Interviewer: What surface does this nanobody cover on its target, an ACB domain-containing protein?

The target sequence, possibly one domain of the protein: MSEEISAQLKNEFNETSELAKSLPIGVTNQEKLQLYAHFKQANEGDINTDRPGMMDFAGKAKWDEWNKLKGMSKQAAMEKYIQVYKDLKAKYVKD

The starting nanobody: QVQLVESGGGSVQAGGSLRLSCAASGYTSSIDAIGWFRQAPGKEREGVAALHITRGKAYYADSVKGRFTVSLDNAKNTVYLQMNSLKPEDTALYYCAAVTLRFEGFELTQVKLYWGQGTQVTVSA

A model of the two together, with the target as the first chain:
Amino acid sequence: MSEEISAQLKNEFNETSELAKSLPIGVTNQEKLQLYAHFKQANEGDINTDRPGMMDFAGKAKWDEWNKLKGMSKQAAMEKYIQVYKDLKAKYVKD
Amino acid sequence: QVQLVESGGGSVQAGGSLRLSCAASGYTSSIDAIGWFRQAPGKEREGVAALHITRGKAYYADSVKGRFTVSLDNAKNTVYLQMNSLKPEDTALYYCAAVTLRFEGFELTQVKLYWGQGTQVTVSA
């Protein structure tokens, strides 16, 4: 019932996700997984796929990070995604 | 760039224990996970255990859960597979593999898989 997301937040989220594509090489896989997980939570909500097999290393990593966010609203995930991006930009990109 | 050397294999009676080692050298900072695999004659290679190093998470095949434990010694760049309560069905050539993962856009993929030479484990009844 309270899932109304402002156009302003949606636009900022979409804009941020485009900017995230050009983060520098130094950003670690774990940091990118934080962006990935919040992106999935923002767009799809709670994890809705089966846990991947043990030999699917990339799948396991992605699944586990998204699963940690279970219960987070789509709005909160958008806000967190934007904040995670800003923190990474501040850490890795100099003006 | 990454080299893996397994050791610790051998023959043991059922119920016994062995500890396998997987020593990594070279560009080890690129390794995101270490997997243990095994292959018995005439069978497909199967995953046994995995350690996701940067996430600190271990996984086990159902057939070995509770009997095998994977661990890491960072100082030695070595992953161990402790194998307890061994059964004849555990007889196989055991390999470790090092996995490098990379994001391409929003997709995390496996980009490198490095294999060791393997170490034989034989469990007699």
């Amino acid at each position: 019932m309270s899932e109304e997301i402002s156009a302003q937040l949606k636009n900022e989220f979409n804009e941020t996700s485009e900017l995230a594509k050009s983060l520098p090489i130094g950003v670690t896989n774990q940091e990118k997984l934080q962006l990935y997980a919040h992106f999935k939570q923002a767009n799809e909500g709670d994890i809705n796929t089966d846990r991947p097999g043990m030999m699917d290393f990339a799948g396991k990593a992605k699944w586990d990070e998204w699963n940690k966010l279970k219960g987070m609203s789509k709005q909160a995930a958008m806000e967190k995604y934007i904040q995670v991006y800003k923190d990474l930009k501040a850490k890795y990109v100099k003006d | 760039q990454v080299q893996l050397v397994e050791s610790g294999g051998g023959s043991v009676q059922a119920g016994g224990s062995l500890r396998l080692s997987c020593a990594a050298s070279g560009y080890t900072s690129s390794i995101d996970a270490i997997g243990w695999f095994r292959q018995a004659p005439g069978k497909e290679r199967e995953g046994v255990a995995a350690l996701h190093i940067t996430r600190g998470k271990a996984y086990y095949a159902d057939s070995v859960k509770g009997r095998f434990t994977v661990s890491l010694d960072n100082a030695k760049n070595t992953v161990y597979l402790q194998m307890n309560s061994l059964k004849p069905e555990d007889t196989a050539l055991y390999y470790c593999a090092a996995v490098t993962l990379r994001f391409e856009g929003f997709e995390l993929t496996q980009v490198k898989l490095y294999w060791g030479q393997g170490t034989q484990v034989t469990v007699s009844a």

Designer: A mostly helical surface with an adjoining loop. Several binder side chains gather around target Phe57, while polar ones meet target Asn29, Lys62 and Asp64. Numbering runs sequentially along each chain, without an antibody scheme. All structures and binding outcomes here are computed, not measured.

Interviewer: What does D32E do in CDR1?

Designer: This mutant is predicted to bind worse than the start. Binder Asp32 hydrogen-bonds to target Asn29. Glutamate keeps the charge but may be too long for that bond, though the mutant cannot be placed reliably enough to tell.

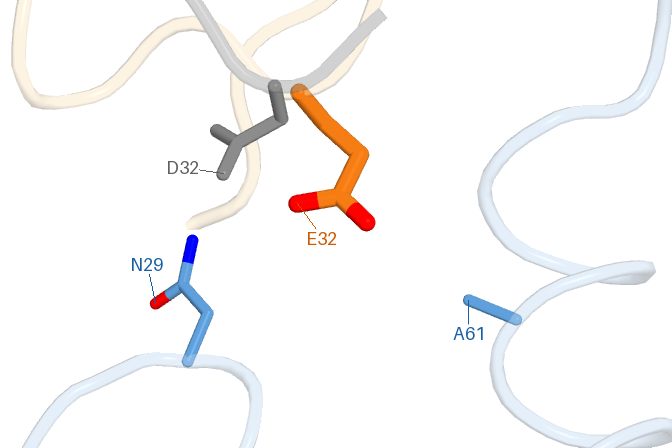
D32E near target Asn29 and Ala61, with the old side chain gray, the new one orange and target residues blue. In every panel, a dashed line is a polar contact in that particular model; the text goes by what most predictions agree on, which may be fewer bonds.

Interviewer: And D32N/A50L?

Designer: Predicted binding is far worse than the start's. Asparagine removes the charge facing target Asn29, and leucine adds bulk where Ala50, in CDR2, touches target Phe57. Either could be responsible, and no dependable structure emerges.

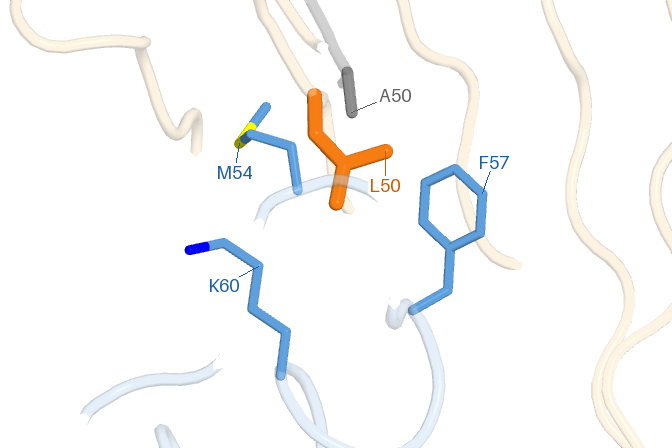
A50L beside target Met54, Phe57 and Lys60.

Interviewer: How about R55W/L101I?

Designer: Expect a far weaker binder. Tryptophan cannot keep binder Arg55's salt bridge to target Asp64. Isoleucine reshapes CDR3's Leu101, which rests on target Phe57 and Ala58 and makes a backbone hydrogen bond with Asn29. The mutant's placement is uncertain, and the two effects cannot be separated.

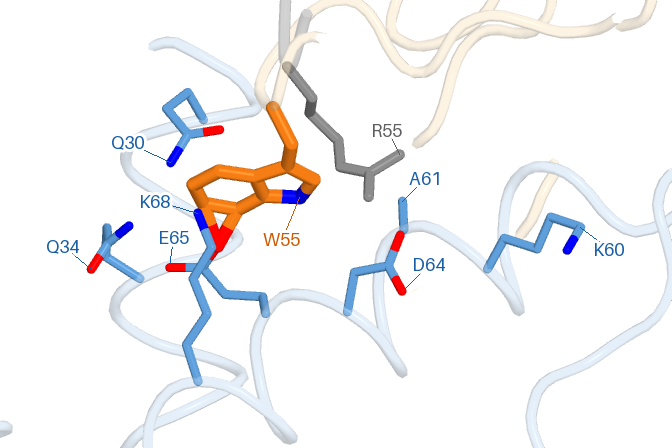
R55W with target residues including Ala61, Asp64 and Glu65.

Interviewer: What happens with L101T alone?

Designer: It is predicted to bind far worse than the start. Threonine is shorter and more polar than leucine, so it probably covers target Phe57 and Ala58 poorly, although its contacts remain unresolved.

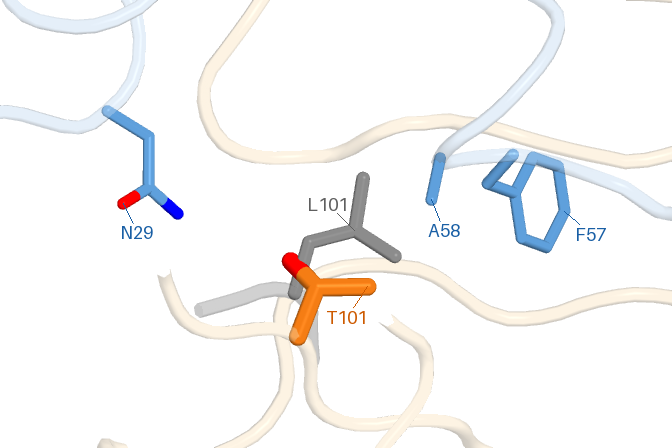
L101T beside target Asn29, Phe57 and Ala58.

Interviewer: Further along CDR3, what about F106S?

Designer: Predicted binding is about the same, so the start remains the best design so far. Binder Phe106 lies against target Ser17 and Lys21, whereas serine only grazes target Tyr36. In this arrangement, the ring apparently adds little.

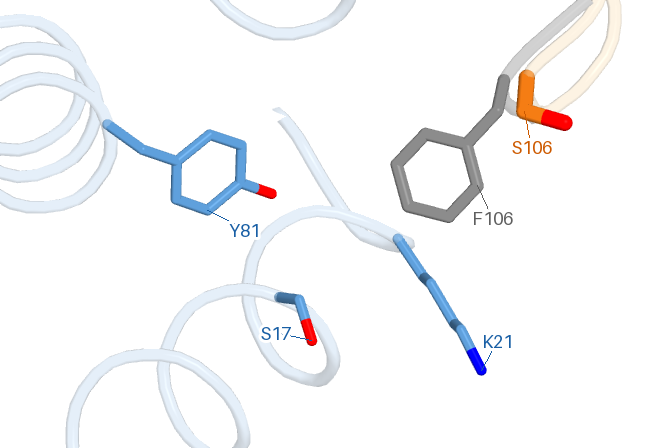
F106S with target Ser17, Lys21 and Tyr81.

Interviewer: And L101V?

Designer: A far weaker binder is expected, with no settled position on the target. Valine is hydrophobic, so polarity alone seems not to explain the threonine result. Isoleucine, threonine and valine all branch next to the backbone, a shape that may fit poorly against target Phe57.

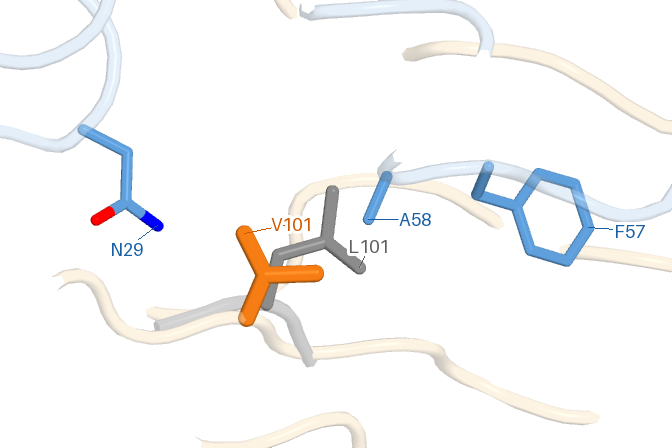
L101V beside target Asn29, Phe57 and Ala58.

Interviewer: What does L113K do, near the end of CDR3?

Designer: It is predicted to bind better and becomes the best design so far. Neither leucine nor lysine touches the target consistently there. Binder Ala50 gains contact with target Met55, but the contacts offer no direct explanation.

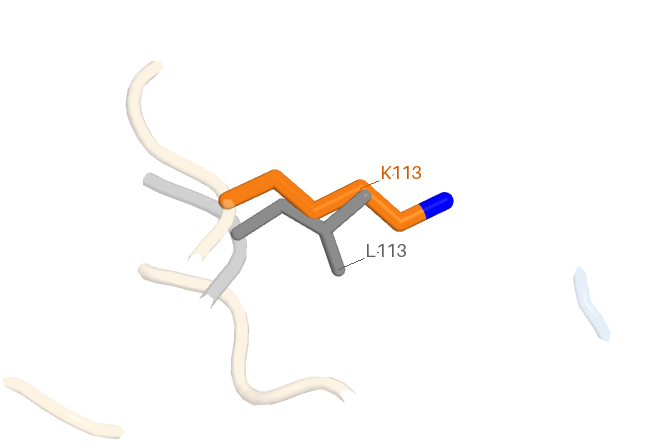
L113K, with no target residue close enough to draw.

Interviewer: Building on that, how does L101F/K113M fare?

Designer: This mutant is predicted to bind far better, and both substitutions carry forward. Binder Phe101 lies against target Phe57 and Ala61, giving up leucine's Ala58 contact and backbone bond with Asn29. Binder Met113 reaches target Phe57, which lysine did not. Enclosing that ring with an aromatic and a flexible nonpolar side chain plausibly helps, but neither substitution can take sole credit.

Elsewhere, binder Phe106 gains target Ala20 and Lys32, and now sits in a pocket also lined by Leu35, Tyr36, Phe39 and Tyr81. Binder Ala50, Tyr59 and Phe103 lose touch with target Met55, Met54 and Tyr36, respectively.

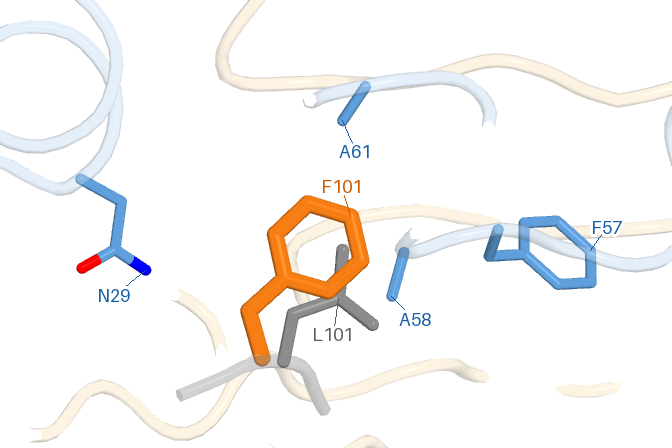
L101F among target Asn29, Phe57, Ala58 and Ala61.

Interviewer: What about A50Y/F106Y?

Designer: It is expected to be a weaker binder than the best design so far. Binder Tyr106 keeps the pocket contacts and adds a hydrogen bond to target Tyr81. Binder Tyr50 reaches target Met54 as well as Phe57, but binder Ala33 and His52 lose their hold on Phe57, which suggests crowding.

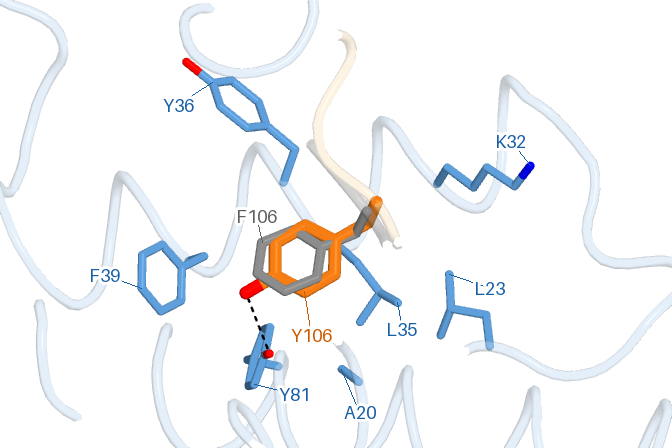
F106Y, from the paired substitutions, among target residues including Tyr36, Phe39 and Tyr81.

Interviewer: And F106Y by itself?

Designer: Predicted binding is essentially unchanged, so phenylalanine stays. The pocket contacts persist and the bond to target Tyr81 appears again, perhaps only repaying the cost of taking a hydroxyl out of water. This points to A50Y as the likely liability in the pair.

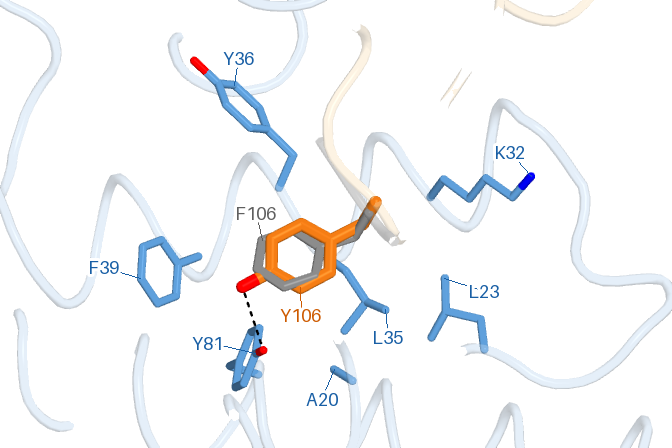
F106Y alone, with target residues including Leu35, Phe39 and Tyr81.

Interviewer: How does F106L compare?

Designer: It is predicted to bind far worse. Leucine still touches target Ala20, Lys32 and Leu35, but misses Tyr36, Phe39 and Tyr81. Those are the pocket's aromatic residues, so hydrophobicity without a ring's reach and flat face seems insufficient. The tolerance for serine belongs to the starting design, where Phe106 sits differently.

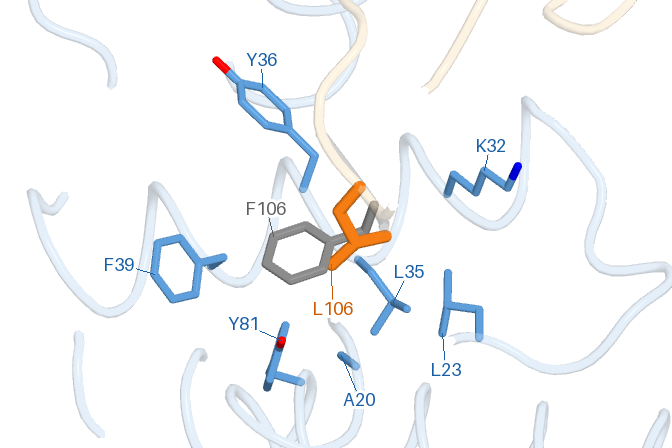
F106L among target residues including Ala20, Leu35 and Tyr36.

Interviewer: What does M113R do?

Designer: The prediction is a far weaker binder, with no trustworthy bound arrangement. Arginine puts a charge where methionine meets target Phe57, which may spoil the nonpolar packing. Charge cannot be the whole story, since lysine here is favored over leucine in the design with Leu101.

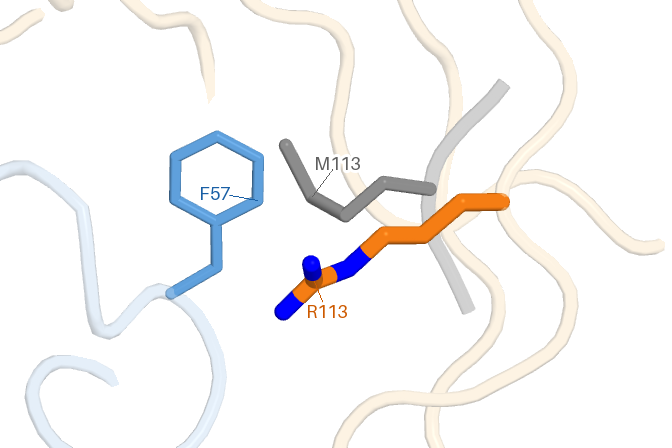
M113R beside target Phe57.

Interviewer: In CDR2, what about R55Q?

Designer: It is expected to bind about equally well, and arginine stays. Binder Arg55 forms salt bridges with target Asp64 and Glu65. Glutamine instead hydrogen-bonds to target Glu65 and the backbone of Ala61, while binder Tyr59 picks up target Arg51. These contacts may make up for the lost charge pairing.

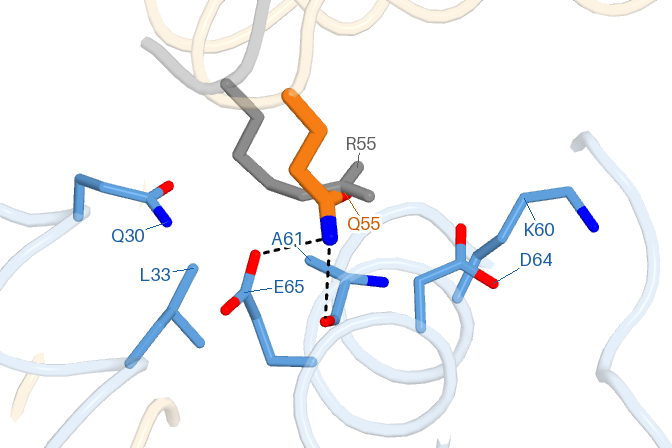
R55Q with target residues including Ala61, Asp64 and Glu65.

Interviewer: And F106V?

Designer: Far worse binding is predicted. Valine touches only target Leu23 and Leu35, losing the aromatic part of the pocket. As with leucine, the side chain appears too small for the space.

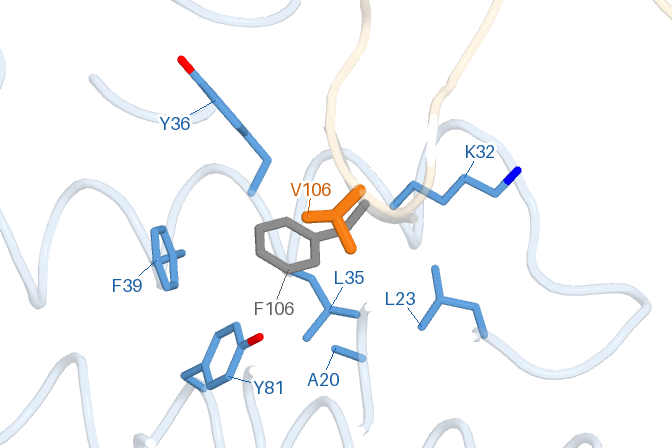
F106V among target residues including Leu23, Leu35 and Phe39.

Interviewer: What happens with L108Y in CDR3?

Designer: This mutant is expected to be a far weaker binder. Binder Leu108 nestles against target Ala58 and Lys62 and makes a backbone hydrogen bond with the latter. Tyrosine may be too bulky there, though the modelled complex is too uncertain to show it.

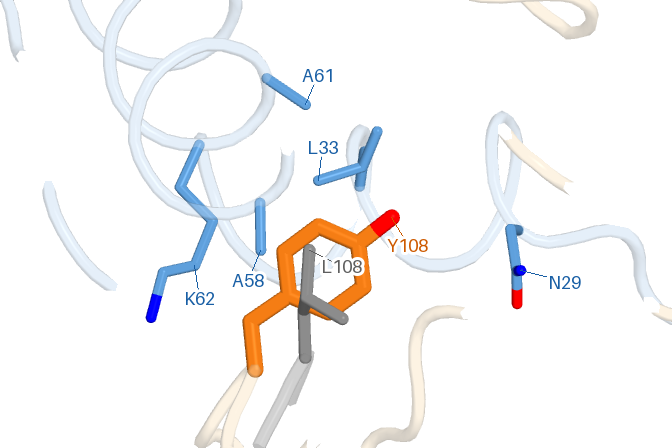
L108Y with target residues including Leu33, Ala58 and Lys62.

Interviewer: And L108K?

Designer: It is also predicted to bind far worse. Lysine keeps no stable target contact, possibly because target Lys62 repels it. The wider interface shifts too: binder Phe101 gains target Asn29 and Ala58, but the losses include binder Phe106's contact with target Lys32 and binder Val111's with Ala58.

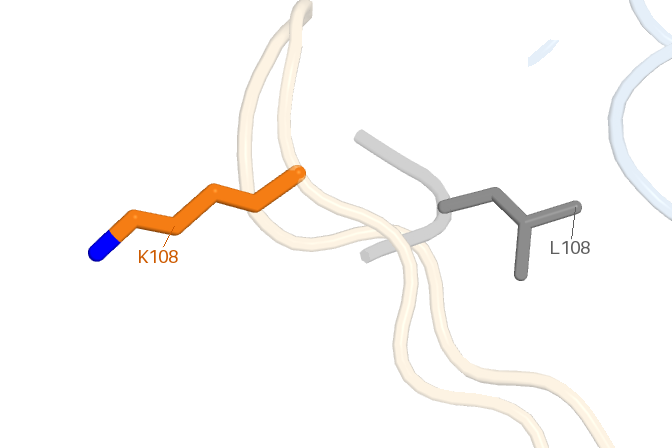
L108K, with the old binder laid onto the new pose and no target residue close enough to draw.

Interviewer: What about F103Y, in the same loop?

Designer: Predicted binding falls sharply. Binder Phe103 lies against target Asn29, Lys32 and Leu33. The added hydroxyl may lack room or a bonding partner, but there is no reliable structure to check that against.

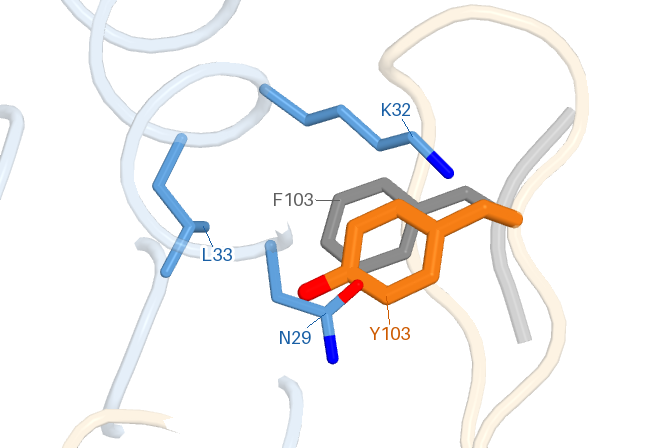
F103Y beside target Asn29, Lys32 and Leu33.

Interviewer: How does H52Y fare in CDR2?

Designer: It is expected to be a stronger binder and becomes the best design so far. Tyrosine keeps histidine's contacts with target Phe57 and Lys60 and adds a hydrogen bond to the backbone of Met54, plausibly anchoring that target loop. Binder Tyr59 regains target Met54, and binder Ala50 trades target Phe57 for Met55. Binder Arg55 lets go of target Ala61 and Glu65.

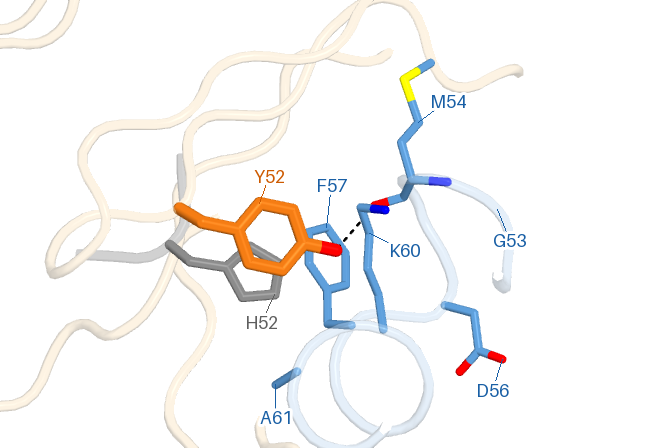
H52Y with target residues including Met54, Phe57 and Lys60.

Interviewer: From there, what does Y52W do?

Designer: It is predicted to bind worse, so tyrosine stays. Tryptophan touches target Phe57, Lys60 and now Ala61, but loses the bond to Met54. Binder Leu108 also loses its backbone bond with target Lys62. The larger ring apparently does not compensate.

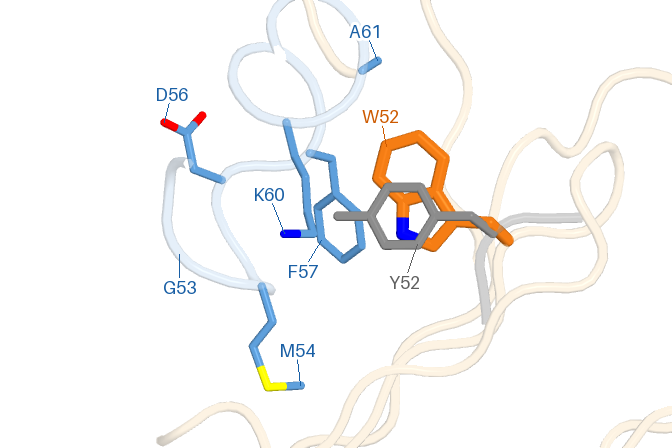
Y52W with target residues including Met54, Phe57 and Ala61.

Interviewer: Which design is best overall?

Designer: The one carrying H52Y/L101F/L113M relative to the start. It is predicted to bind far better than the starting nanobody, with a confidently modelled interface.

Its sequence: QVQLVESGGGSVQAGGSLRLSCAASGYTSSIDAIGWFRQAPGKEREGVAALYITRGKAYYADSVKGRFTVSLDNAKNTVYLQMNSLKPEDTALYYCAAVTFRFEGFELTQVKMYWGQGTQVTVSA

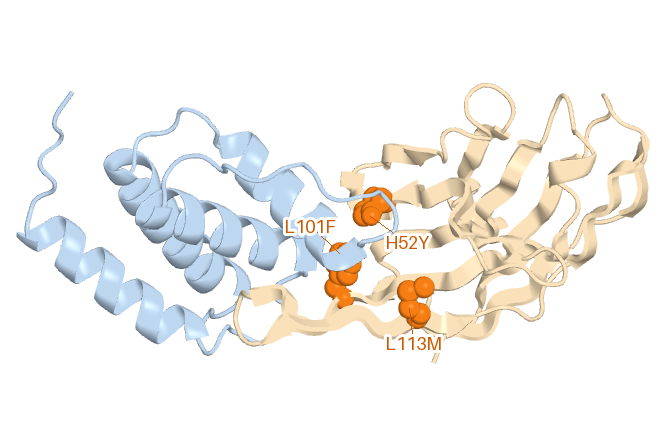
The whole final complex, with the target pale blue, the binder pale orange and side chains that differ from the start as orange spheres.

Interviewer: So what does this target want from a binder?

Designer: The predictions favor a largely nonpolar enclosure around target Phe57, built from binder Tyr52, Phe101 and Met113 alongside Ala33, Phe37 and Val99. Phe101 and Met113 are supported as a pair, while tyrosine at 52 also bonds to the target backbone. With that arrangement, binder position 106 needs a ring, phenylalanine or tyrosine, to reach target Tyr36, Phe39 and Tyr81. Binder Phe103, Leu108 and Asp32 are best kept, and position 55 accepts arginine or glutamine.

The predictions argue against side chains branched next to the backbone at 101, smaller aliphatic ones at 106, tyrosine at 103, tyrosine or lysine at 108, arginine at 113, tryptophan at 52 and, probably, bulk at 50.